# A minibinder against a Bacteroidales DUF4827 family protein

The starting design was an 82-residue minibinder modelled against a DUF4827 family protein from Bacteroidales. All structures and binding changes described here were computed, not measured at the bench.

Target sequence: MRINTKIVMASVLTGIMLSMSSCEETKSYSELLTEEEHAVNWYLAQHIVSLEIPQNGDFEVGEDAPYYKMDKDGYVYMQVINKGSETDRPEKGDLVYFRFMRLNLKNYQSSGSEVWEGNSEDLNFTSSSLVYGNNVLTSTTQYGEGIQVPLEYLGYDSEVNLIVKSPEGFTEDTSSCLPYVYNIRYFKAEY

Starting binder sequence: GKVRLFNPKTDKPLPDPLTGDEYIFRVVREEGEDGKPRFTLYPVDADEAREALAKGDLVAVVDNDEPFSIDDLQEALEKQSQ

The binder's third strand ran alongside a target loop, with binder Phe39 and Leu41 forming backbone hydrogen bonds to target Leu51 and Val49, respectively. Binder Tyr23, Phe25 and Pro43 gathered around Ala45 on a target helix, and a binder loop followed that helix past Asn41, His38 and Thr34. The binder's second helix faced target Leu51, Glu52, Lys69 and Tyr77.

Each variant carried one substitution and was compared with the reference, meaning the best design up to that point.

## The third strand and the edges of the interface

Changing binder Tyr42 to Arg, in the third strand, was predicted to be harmful. Both side chains lay against target Ile48, so the contact itself survived. A flexible, charged arginine was probably a poorer partner for this hydrophobic residue than an aromatic ring.

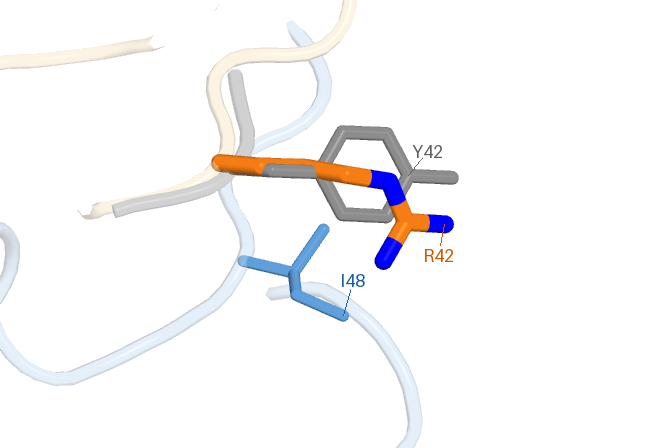
Binder Tyr42 to Arg beside target Ile48, with the old side chain in gray, the new one in orange and the target in blue. Only one of the repeated predictions is pictured each time, with dashes for its possible hydrogen bonds; the text goes by what most predictions agree on, which may be fewer bonds.

Shortening binder Glu78 to Asp, in the second helix, was predicted to be harmless but brought no gain. The glutamate had placed its negative charge near target Glu52, whereas the aspartate made no lasting contact. The apparent repulsion seemed to cost little. Like every neutral substitution, this one was not carried forward.

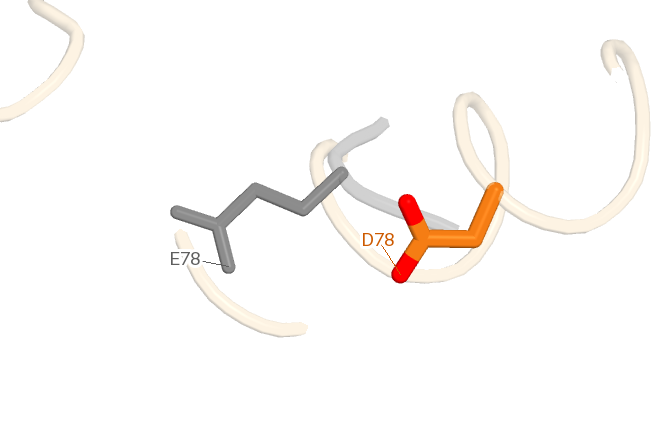
Binder Glu78 to Asp, with the old binder overlaid on the new pose and no target residue near enough to draw.

In a binder loop, Glu33 to Ala was predicted to be neutral. Either residue only grazed target Gln55, which suggested that the acidic group contributed little there.

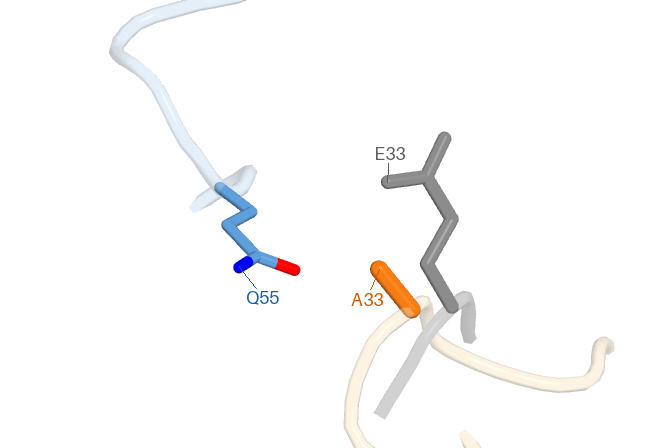
Binder Glu33 to Ala near target Gln55.

Back on the third strand, binder Tyr42 to Phe was predicted to be harmless. The ring still rested on target Ile48, although elsewhere binder Ile70 lost contact with target Leu51. Together with the arginine variant, this suggested that the ring mattered at position 42 and its hydroxyl did not.

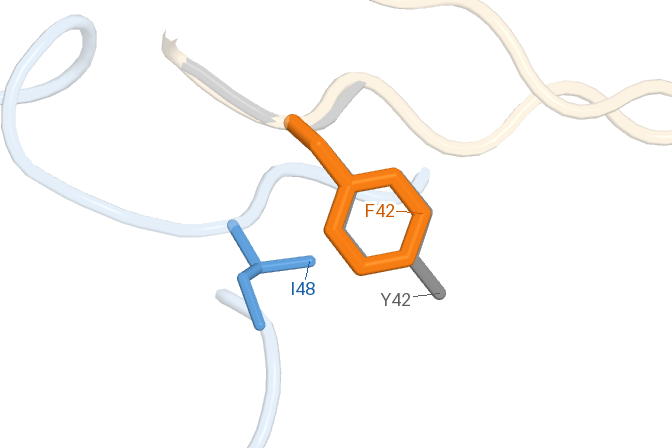
Binder Tyr42 to Phe beside target Ile48.

## The target helix and neighbouring loops

Replacing binder Tyr23 with Met, in the second strand, made no appreciable difference to predicted binding. Methionine kept the packing against target Asn41 and Ala45 but gave up target Trp42, while binder Glu66 gained a backbone hydrogen bond to target His38. A nonpolar chain apparently could stand in for the ring, though the new bond may have offset a loss.

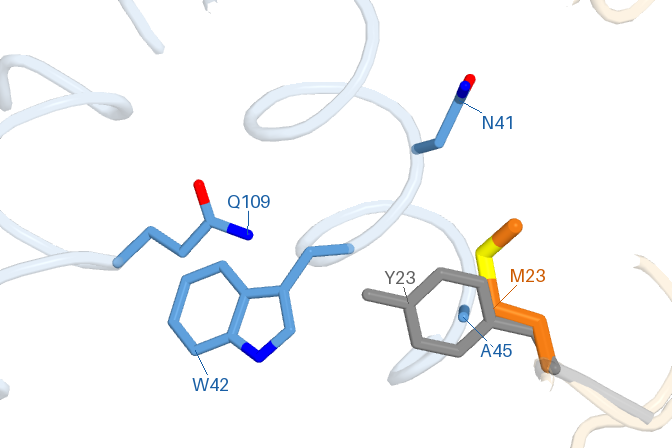
Binder Tyr23 to Met with target Asn41, Trp42, Ala45 and Gln109.

The binder loop substitution Glu33 to Ser was predicted to be harmless. Serine formed a hydrogen bond to target Gln55, which glutamate had only brushed, yet the design did not improve. A bond at the edge of an interface may do little more than replace one to water.

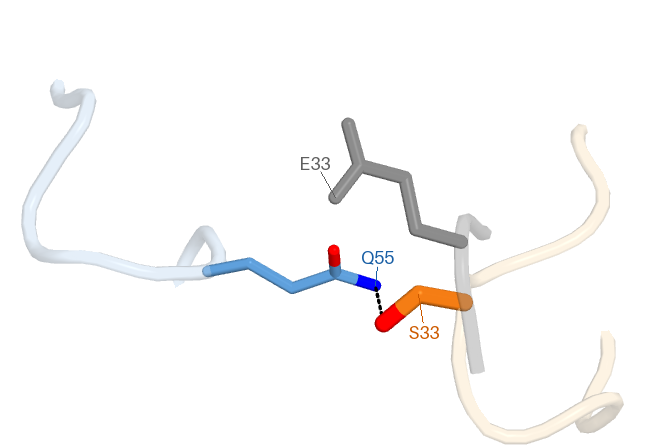
Binder Glu33 to Ser near target Gln55.

In the second helix, binder Asp71 to Asn was predicted to be helpful, and this variant became the reference. The salt bridge to target Lys69 became a hydrogen bond, and the asparagine also bonded to the backbone of target Lys72. Binder Ile70 lost its contact with target Leu51. Unlike a carboxylate, an amide can donate hydrogen bonds as well as accept them, which may have suited a loop offering both a lysine and exposed backbone.

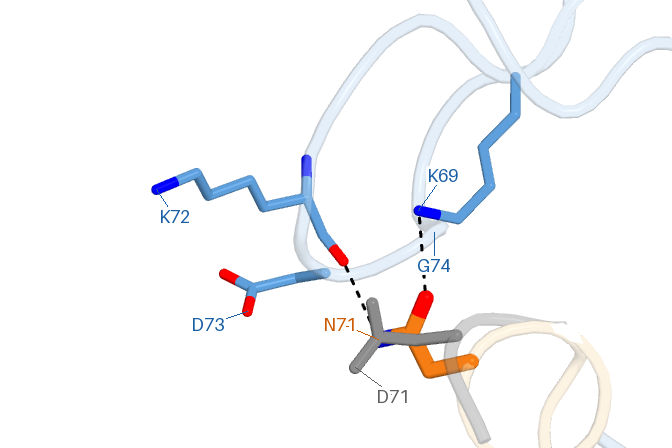
Binder Asp71 to Asn with target Lys69, Lys72, Asp73 and Gly74.

Enlarging binder Phe68 to Trp, in the loop before the second helix, was predicted to be helpful, and it joined Asn71 in the reference. Both residues packed against target Asn41 and made a backbone hydrogen bond to it. The larger ring may have covered the target helix more fully, but the unchanged contacts did not establish a cause.

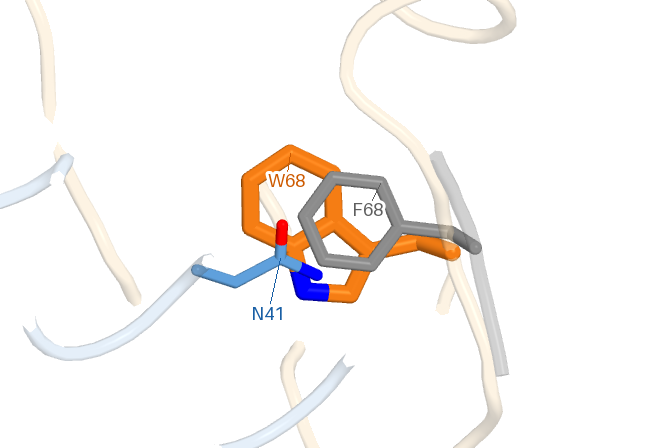
Binder Phe68 to Trp beside target Asn41.

## Around target Ala45 and Leu51

Changing binder Pro43 to Ile, in the third strand, was predicted to be harmful. Proline had touched target Ala45, His47 and Ile48, where the helix gives way to a loop, and isoleucine kept only Ala45. A new hydrogen bond from binder Asn71 to the backbone of target Asp73 did not make up the difference. Proline's compact ring and restricted backbone probably fitted this corner better.

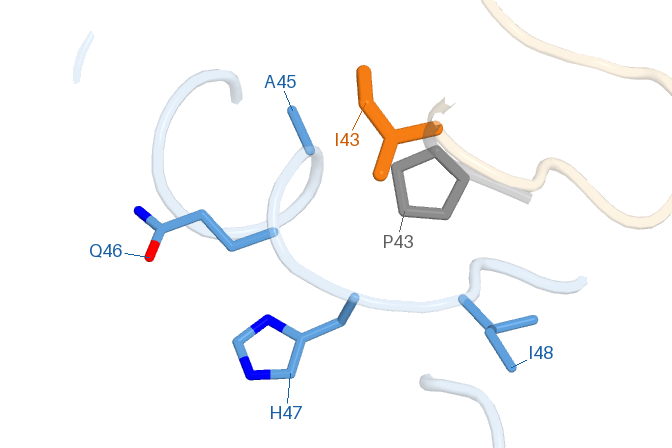
Binder Pro43 to Ile with target Ala45, Gln46, His47 and Ile48.

On the same strand, binder Leu41 to Trp was predicted to be severely harmful. The backbone bond to target Val49 remained, as did packing against Val49 and Leu51, and binder Pro43 even gained a contact with target Gln46. The contacts alone did not explain so large a loss. One possibility was that the bulky indole strained the fit between the paired backbones.

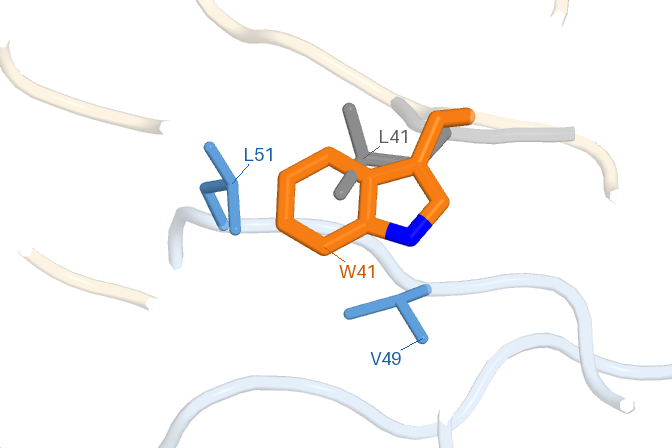
Binder Leu41 to Trp against target Val49 and Leu51.

The second-strand substitution of binder Tyr23 to Gln was predicted to be harmful. In this reference, tyrosine lay against target Trp42 and Ala45, while glutamine reached only Ala45. Methionine had also lost Trp42 without penalty, albeit in an earlier reference, so glutamine's polarity was a likelier cause than that lost contact alone.

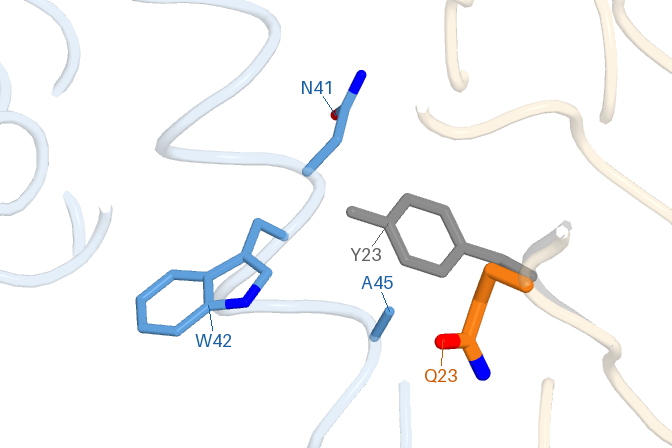
Binder Tyr23 to Gln with target Asn41, Trp42 and Ala45.

In the second helix, binder Gln74 to Trp was predicted to be harmful. Glutamine had packed against target Leu51 while hydrogen bonding to target Glu52 and Lys69. Tryptophan touched Leu51 and Glu52 but made neither bond, and binder Glu78 no longer sat near the like charge of Glu52. The polar links seemed to be worth more than a larger surface or relief from that repulsion.

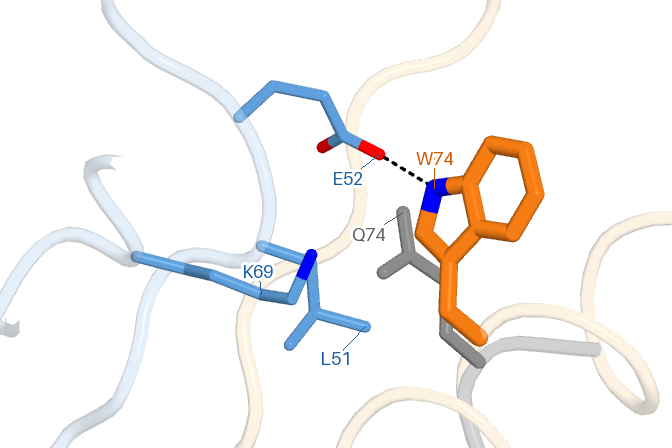
Binder Gln74 to Trp with target Leu51, Glu52 and Lys69.

A turn further along the helix, binder Leu77 to Ile was predicted to be neutral. Both isomers made only glancing contact with target Leu51. Packing was lost between binder Glu33 and target Gln55, and between binder Phe39 and target Leu51, at no evident cost.

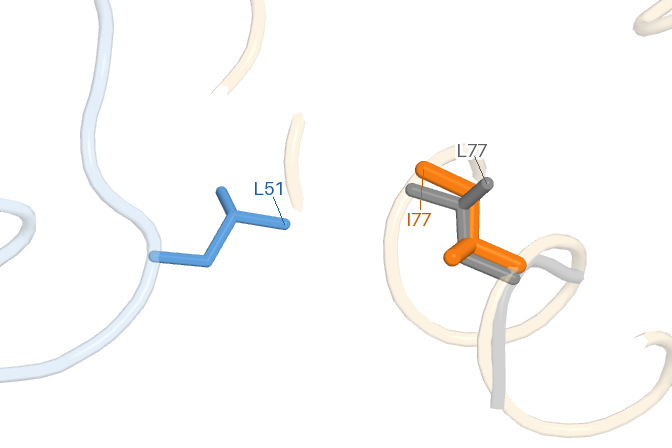
Binder Leu77 to Ile near target Leu51.

## The binder's strands, on and off the interface

Trimming binder Leu41 to Val was predicted to be harmless, with no advantage over leucine. Valine kept the backbone bond and packing with target Val49 but no longer reached target Leu51, and binder Thr40 came to rest against target Ser50. A smaller aliphatic side chain appeared sufficient.

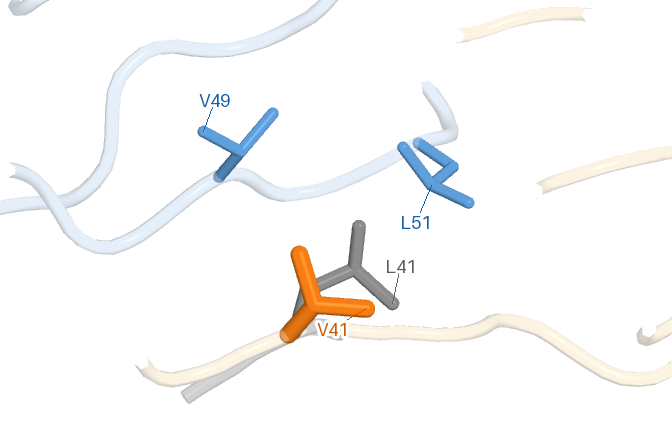
Binder Leu41 to Val with target Val49 and Leu51.

In the second strand, binder Glu22 to Ile was predicted to be helpful, and it was added to the reference. Neither residue made a persistent contact with the target, so the interface offered no direct explanation. Isoleucine favors strand conformations and may have steadied the segment carrying binder Tyr23 and Phe25. Removing a negative charge could also have contributed.

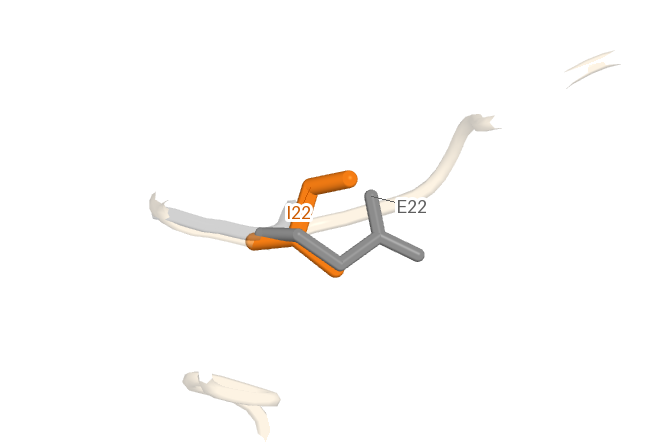
Binder Glu22 to Ile, with no target residue near enough to draw.

Swapping binder Leu5 to Ile, in the first strand, was predicted to be harmless. Neither side chain engaged the target consistently, and the exchange preserved size and hydrophobicity.

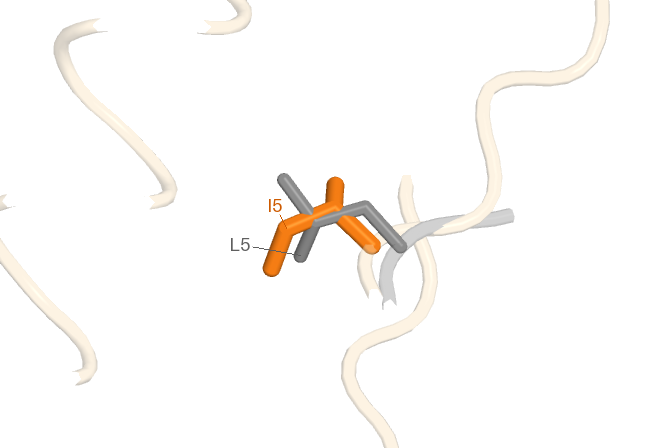
Binder Leu5 to Ile, with no target residue within drawing range.

On the third strand, binder Leu41 to Ser was predicted to be harmful. The backbone bond to target Val49 held, but the packing against Val49 and Leu51 disappeared. Read alongside valine and tryptophan, this suggested a site that needed a hydrophobic side chain of moderate size, with backbone pairing alone not enough.

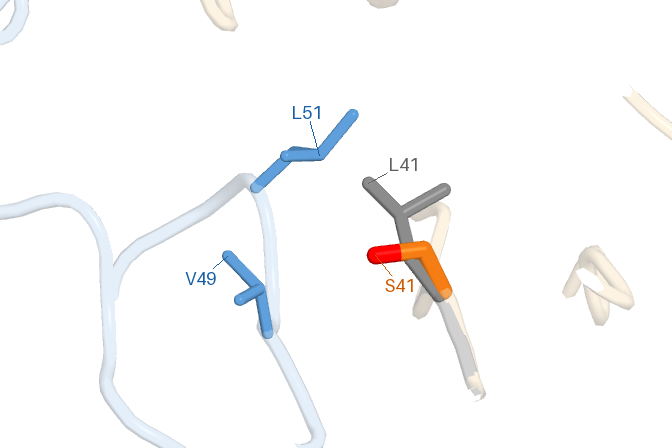
Binder Leu41 to Ser with target Val49 and Leu51.

Changing binder Phe6 to Tyr, in the first strand, left predicted binding essentially unchanged. The position had no stable contact with the target, with or without the hydroxyl.

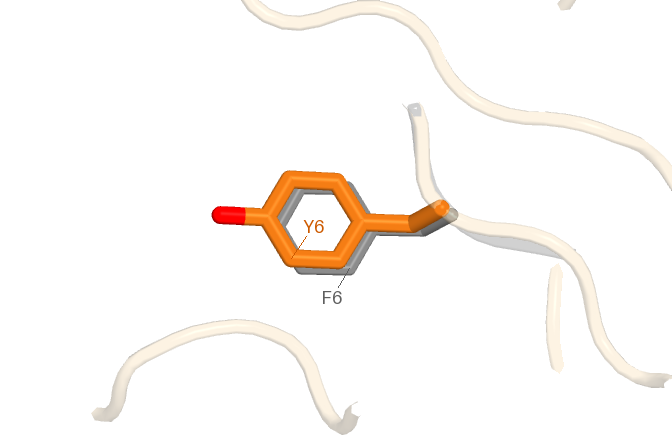
Binder Phe6 to Tyr, with no target residue close enough to show.

## The whole interface

The best design carried Glu22 to Ile, Phe68 to Trp and Asp71 to Asn. It was predicted to be far better than the starting design, and its interface was modelled with confidence.

Final binder sequence: GKVRLFNPKTDKPLPDPLTGDIYIFRVVREEGEDGKPRFTLYPVDADEAREALAKGDLVAVVDNDEPWSINDLQEALEKQSQ

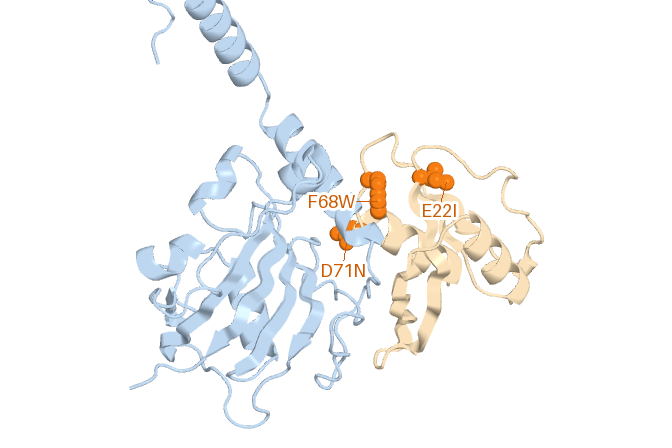
The final complex, with the target in pale blue, the binder in pale orange and the side chains that differ from the start as orange spheres.

The predictions favored a binder strand paired with the backbone of target Val49 and Leu51 and supported by well-fitted nonpolar side chains. That meant Leu or Val at binder position 41, an aromatic ring at 42 over target Ile48, and proline at 43 by the end of the target helix. Along that helix, they favored Tyr or Met at binder position 23 near target Ala45, and Trp over Phe at 68 against target Asn41.

Around target Lys69, the preference was for neutral amides, with binder Asn71 also reaching the backbone of target Lys72 and binder Gln74 also reaching target Glu52. Away from the contacts, Ile was favored over Glu at binder position 22, while the substitutions tried at 5, 6, 33, 77 and 78 mattered little.

The predictions argued most strongly against a bulky tryptophan at binder position 41. They also disfavored serine there, glutamine at 23, arginine at 42, isoleucine in place of Pro43, and trading the hydrogen bonds of Gln74 for aromatic bulk.